# Side-chain edits in a minibinder against a SWIM-type domain

A glutamate lying on a strand with a leucine to either side is the most distinctive residue of this site on the SWIM-type domain-containing protein. Nearby are acidic loops and a helix bearing aromatic and lysine side chains. A 70-residue minibinder meets this surface with a helix, several strands and a loop. All structures and binding outcomes described here are computational estimates, and none has been measured.

Target sequence: MSANTIRKAKKLVEAGGVVKLEDDLFQVKSSSNPEQSYIVTSDTCECPGFKNFYKFHHGKGLKANCSHLEAIRIFKKENS

Starting binder: GREYVVVVQFKKHFATVEIYERGGKIPLFVERVSRKEGRRIIRDLMRKYLDATARYDPKNHAIIINIREN

Every edit is made in the binder. Each mutant is compared with the parent sequence, meaning the best design up to that point.

## The binder's sheet and outlying positions

The mutant combining p.Ile26Arg and p.Ala54Ile ranks better than the starting binder. Position 26, in a loop, makes no lasting target contact with either side chain. On the fourth strand, Ile54 still rests against target Ile39 and trades alanine's backbone hydrogen bond to target Glu46 for packing against that residue. Binder Ala52 loses its backbone hydrogen bond to target Lys51. The larger nonpolar side chain may fill the space better, but neither edit is tested alone. Both are carried forward.

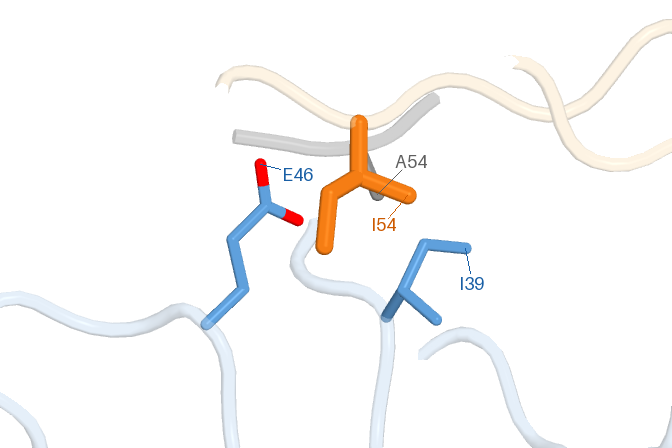
The p.Ala54Ile edit beside target Ile39 and Glu46, with the old side chain in gray, the new one in orange and target residues in blue. These views use one predicted model apiece and draw its polar contacts as dashes; the description keeps to bonds found in a majority of the models.

With p.Glu31Lys, predicted binding is improved. This third-strand position has no stable contact with the target before or after the charge reversal, so direct contacts do not explain the gain. Lys31 joins the parent sequence.

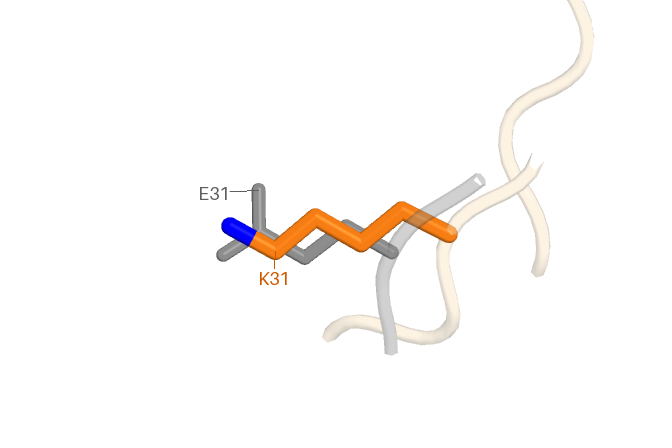
The p.Glu31Lys edit, with no target residue near enough to be drawn.

## The binder's helix and the loop after it

Together, p.Arg39Gly and p.Leu50Gln rank far worse. In the binder's helix, Arg39 lies against target Glu22 and Asp23 and hydrogen-bonds to the Asp23 backbone, and glycine keeps none of this. In the loop, Leu50 makes a backbone hydrogen bond to target Lys51 and leans on target Tyr54 and Lys55, whereas glutamine retains only Tyr54. Binder Arg43 also switches its salt bridge from target Asp43 to Asp24. Either edit could be responsible, and both are dropped.

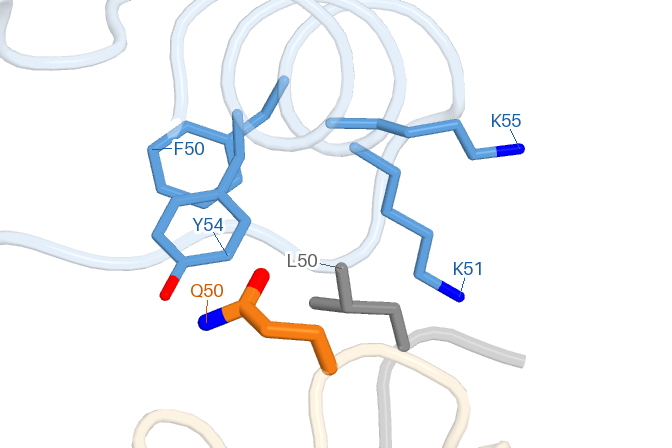
The p.Leu50Gln edit with target Phe50, Lys51, Tyr54 and Lys55.

## Around target Glu22

The p.Arg35Lys mutant comes out ahead in the prediction. Lysine preserves this helix position's salt bridge with target Glu22. Binder His61 gains packing against that glutamate, while binder Arg39 loses it and binder Arg43 leaves target Thr41. The slimmer cation may suit a crowded spot, although the contacts do not settle this. Lys35 is carried forward.

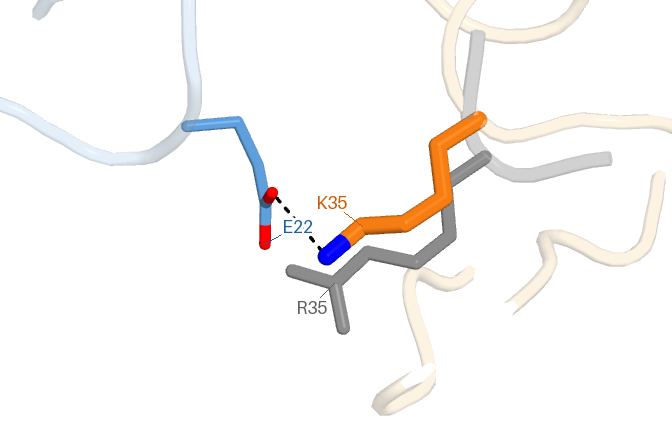
The p.Arg35Lys edit next to target Glu22.

At the same position, p.Lys35Tyr is predicted to bind much more weakly. The ring touches target Glu22 but cannot form a salt bridge. Binder His61 also loses its packing on Glu22 and its hydrogen bond to the backbone of target Leu21. Lost charge and added bulk probably both contribute, and lysine stays.

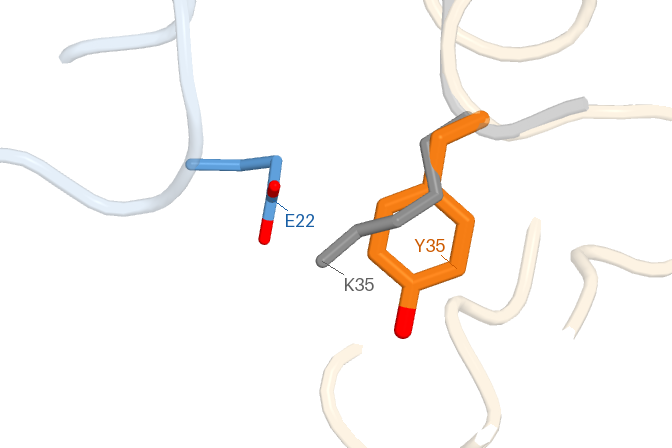
The p.Lys35Tyr edit next to target Glu22.

The p.Phe10Tyr mutant ranks worse. Either ring, projecting from the binder's first strand, sits against target Glu22 and Leu25. The added hydroxyl finds no hydrogen-bond partner on the target and may be costly to bury there. Phenylalanine is retained.

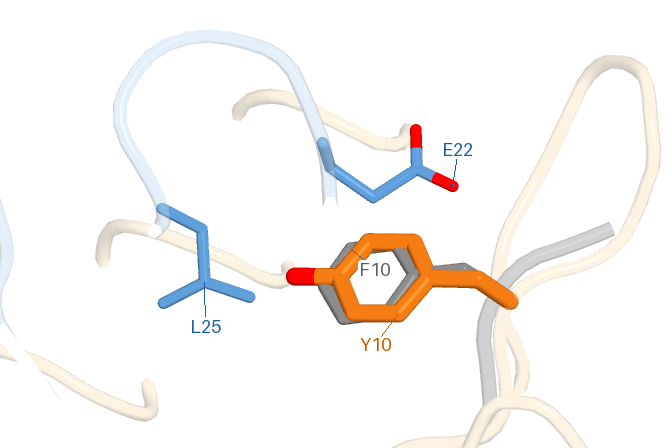
The p.Phe10Tyr edit with target Glu22 and Leu25.

## The central surface and its margins

Predicted binding is sharply reduced by p.Met46Phe. From the binder's helix, Met46 lies across target Ile39, Thr44, Cys45 and Glu46. Phenylalanine gains target Thr41 but loses Cys45, and binder Arg47 gives up its hydrogen bonds to target Thr44 and the Asp43 backbone. New backbone hydrogen bonds from binder Ala52 and Ile54 do not make up the difference. A rigid ring probably fits this surface less well than flexible methionine, which is kept.

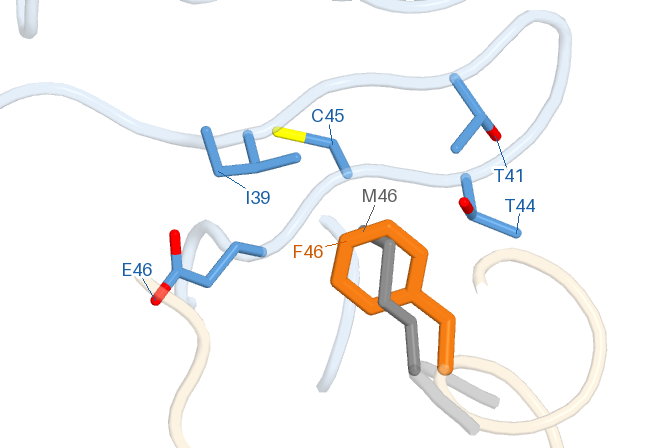
The p.Met46Phe edit among target Ile39, Thr41, Thr44, Cys45 and Glu46.

The pair p.Arg43His and p.Leu50Ile comes out behind in the prediction. In the helix, histidine replaces the salt bridge to target Asp43 with a hydrogen bond and packs against that residue and target Thr41. In the loop, isoleucine extends the packing to target Phe50 and Lys51 but loses the backbone hydrogen bond to Lys51. Binder Asp51 gains a salt bridge with target Lys55. The lost charge at position 43 is a plausible cause, though this mutant cannot separate the edits. Neither is adopted.

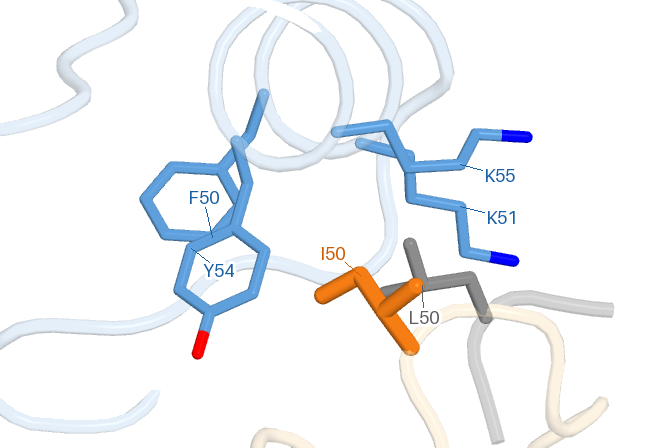
The p.Leu50Ile edit with target Phe50, Lys51, Tyr54 and Lys55.

The p.Ile42Met mutant ranks far worse. Both side chains reach from the helix to target Leu25, and binder Ala52 and Ile54 even gain backbone hydrogen bonds, so the contacts leave the drop unexplained. Compact, branched isoleucine may simply fit more snugly, and it remains.

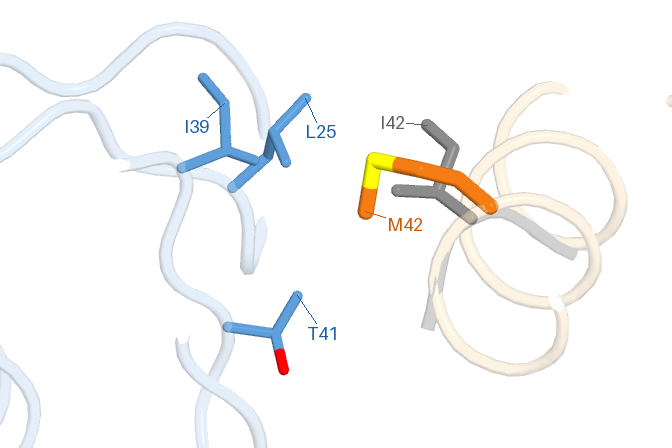
The p.Ile42Met edit near target Leu25, Ile39 and Thr41.

Combining p.Met46Thr with p.Ala52Gln greatly reduces predicted binding. Threonine still touches target Thr44 and Glu46 but falls short of Ile39 and Cys45. In the binder's loop, glutamine hydrogen-bonds to target Lys51, which alanine only grazes. Binder Arg47 loses its hydrogen bonds to target Asp43 and Thr44, and binder Leu50 leaves target Tyr54. The losses at Cys45 and Arg47 echo p.Met46Phe, which points to position 46 without proving it. Both edits are discarded.

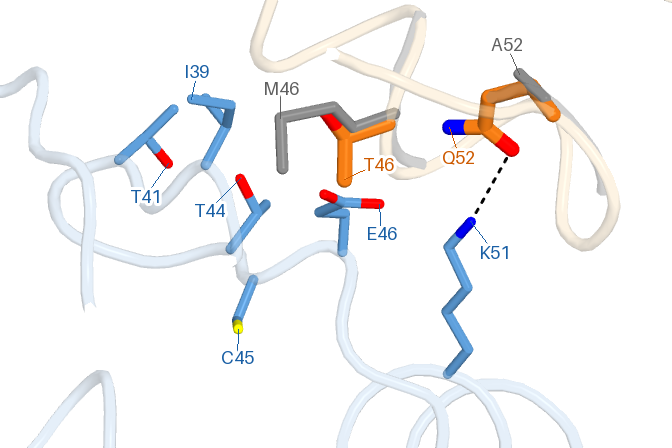
The p.Met46Thr and p.Ala52Gln edits with target Ile39, Thr41, Thr44, Cys45, Glu46 and Lys51.

With p.Arg47Asn, the binder is predicted to bind far more weakly. Arg47, on the helix, forms a salt bridge with target Asp43, hydrogen-bonds to that residue's backbone and to target Thr44, and lies along Thr44 and target Tyr54. Shorter, neutral asparagine keeps only the Thr44 contacts, suggesting that reach and charge matter here. Arginine stays.

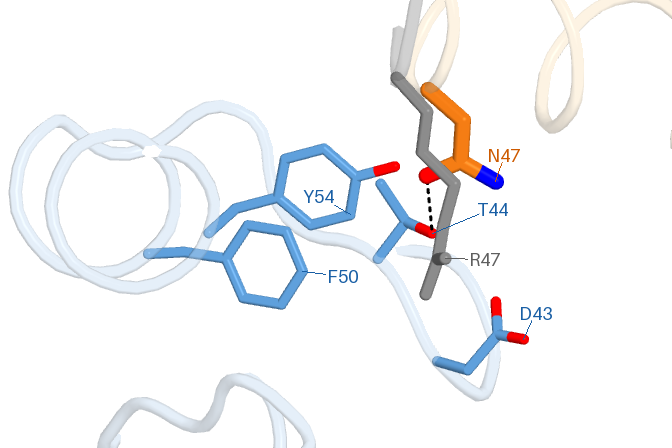
The p.Arg47Asn edit with target Asp43, Thr44, Phe50 and Tyr54.

## The target strand bearing Leu21 and Glu22

The p.Tyr56Thr mutant falls behind in the prediction. Tyr56, on the binder's fourth strand, covers target Leu21, whereas threonine only brushes target Leu21, Gln27 and Ile39. Binder His61 also loses its hold on target Glu22 and the Leu21 backbone. The large ring appears to supply nonpolar contact and help position His61, and it is retained.

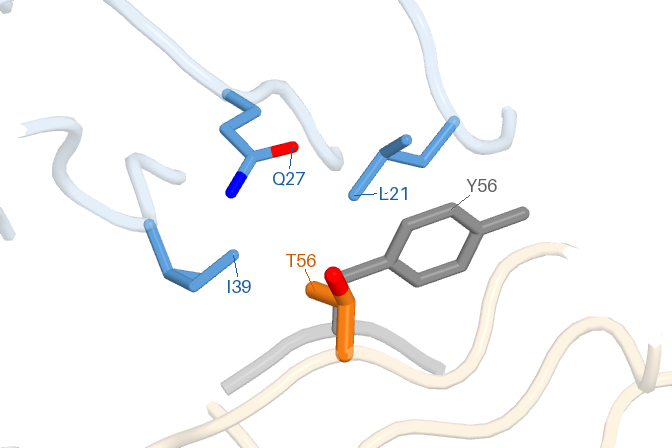
The p.Tyr56Thr edit near target Leu21, Gln27 and Ile39.

Predicted binding is reduced by p.Lys35Asp. The salt bridge with target Glu22 gives way to a pair of nearby negative charges, which are expected to repel. The penalty is smaller than with tyrosine, so charge is probably not the only constraint at this position. The parent sequence keeps lysine.

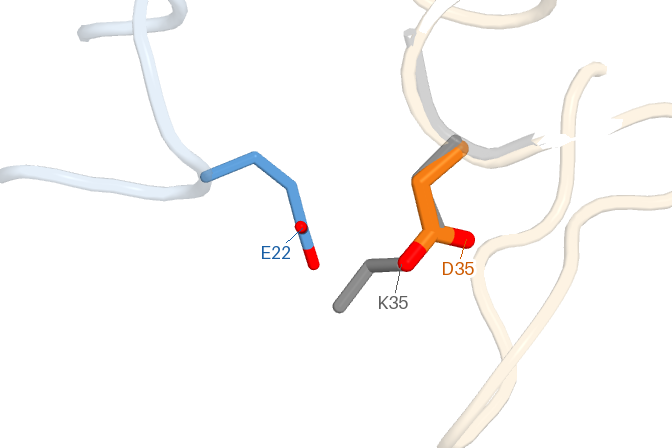
The p.Lys35Asp edit next to target Glu22.

## The target loop bearing Asp43

The p.Arg47Ala mutant ranks worse. Alanine scarcely reaches target Thr44 and Tyr54, and arginine's salt bridge and hydrogen bonds disappear. This again suggests a need for a long cation, and the edit is dropped.

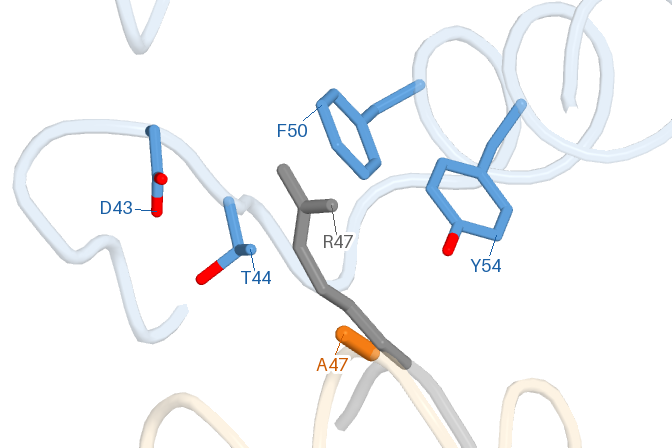
The p.Arg47Ala edit with target Asp43, Thr44, Phe50 and Tyr54.

The mutant carrying p.Arg43Gln and p.Leu50Ile is predicted to bind more weakly. Glutamine hydrogen-bonds to target Ser42 and Asp43 and touches target Thr41, but the salt bridge is gone. Isoleucine again exchanges a backbone hydrogen bond for wider packing on the target's helix, and binder Asp51 again pairs with target Lys55. Binder Arg47 loses its hydrogen bonds and its contact with target Tyr54. Neither edit is carried forward.

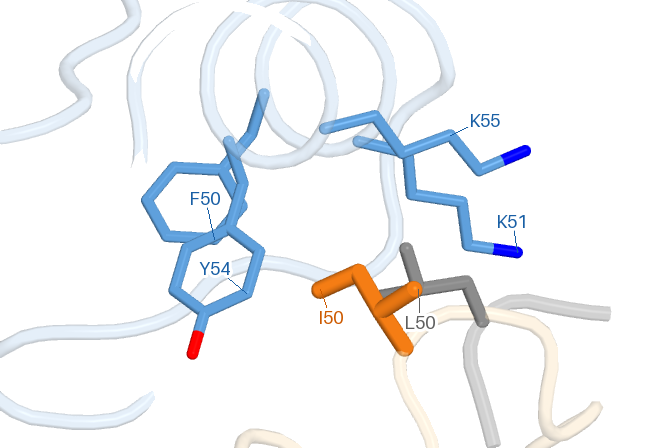
The p.Leu50Ile edit with target Phe50, Lys51, Tyr54 and Lys55.

With p.Arg47Ser, the design comes out behind in the prediction. Like alanine, serine makes only glancing contact with target Thr44 and Tyr54 and none with Asp43. Every replacement at position 47 removes the salt bridge, but the contacts do not explain why asparagine, which preserves the most, fares worst. Arginine is kept.

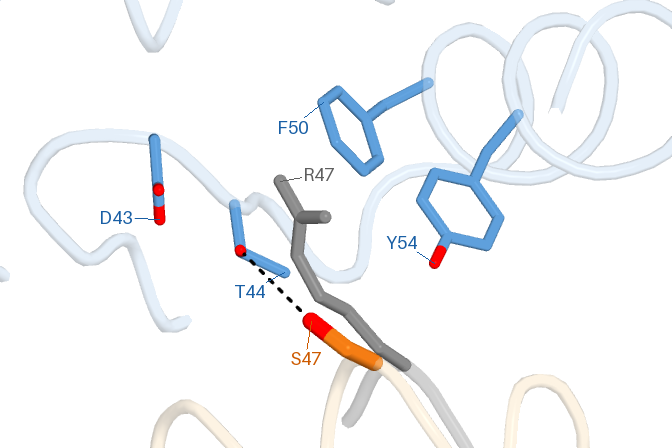
The p.Arg47Ser edit with target Asp43, Thr44, Phe50 and Tyr54.

On its own, p.Arg43Gln ranks worse. Glutamine hydrogen-bonds to target Thr41, Ser42 and Asp43, yet these neutral interactions apparently cannot replace the salt bridge to Asp43. Binder Arg47 also loses its bond to the Asp43 backbone. This edit is thus enough to lower the ranking without p.Leu50Ile, whose separate effect remains uncertain. The parent sequence is unchanged.

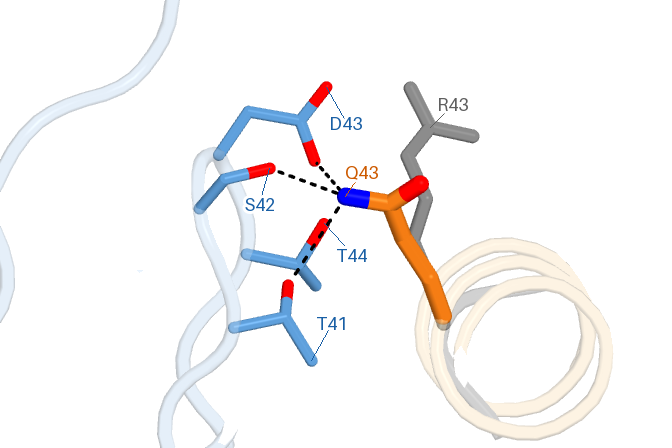
The p.Arg43Gln edit with target Thr41, Ser42, Asp43 and Thr44.

## The interface as a whole

The best design carries p.Ile26Arg, p.Glu31Lys, p.Arg35Lys and p.Ala54Ile. It ranks far better than the starting binder, and its interface is predicted with confidence.

Final binder: GREYVVVVQFKKHFATVEIYERGGKRPLFVKRVSKKEGRRIIRDLMRKYLDATIRYDPKNHAIIINIREN

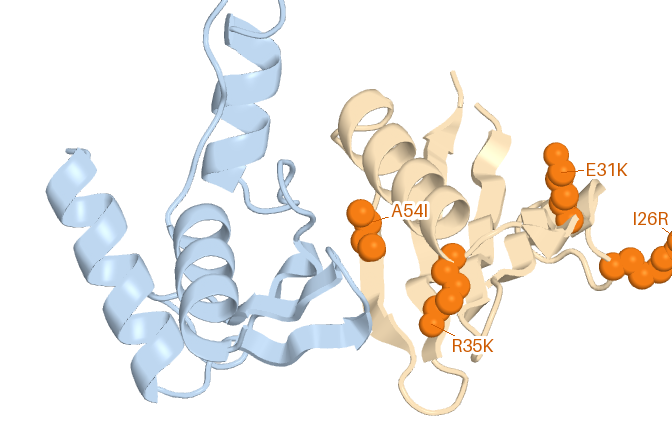
The whole final complex, with the target in pale blue, the binder in pale orange and the side chains that differ from the start as orange spheres.

The predictions favor long, positively charged side chains facing the target's acidic residues: lysine at binder position 35 for target Glu22, and arginine at binder positions 43 and 47 for target Asp43. Lys31 is also favored in the binder, although it makes no steady contact.

Between these charges, the predictions favor closely fitted, largely nonpolar packing. Binder Met46 spans target Ile39 and Cys45, binder Phe10 and Ile42 meet target Leu25, and binder Tyr56 covers target Leu21. Binder Ile54, Arg39 and Leu50 also contribute contacts, but the evidence for them comes only from paired edits. Binder His61 and Ile63 complete the interface and are never varied.

The changes to avoid, by these predictions, are neutral residues at binder positions 43 and 47, an acid or a bulky ring at 35, and a small side chain at 56. Even conservative-looking swaps at 10, 42 and 46 are disfavored, and extra hydrogen bonds do not reliably make up for a lost salt bridge or altered packing.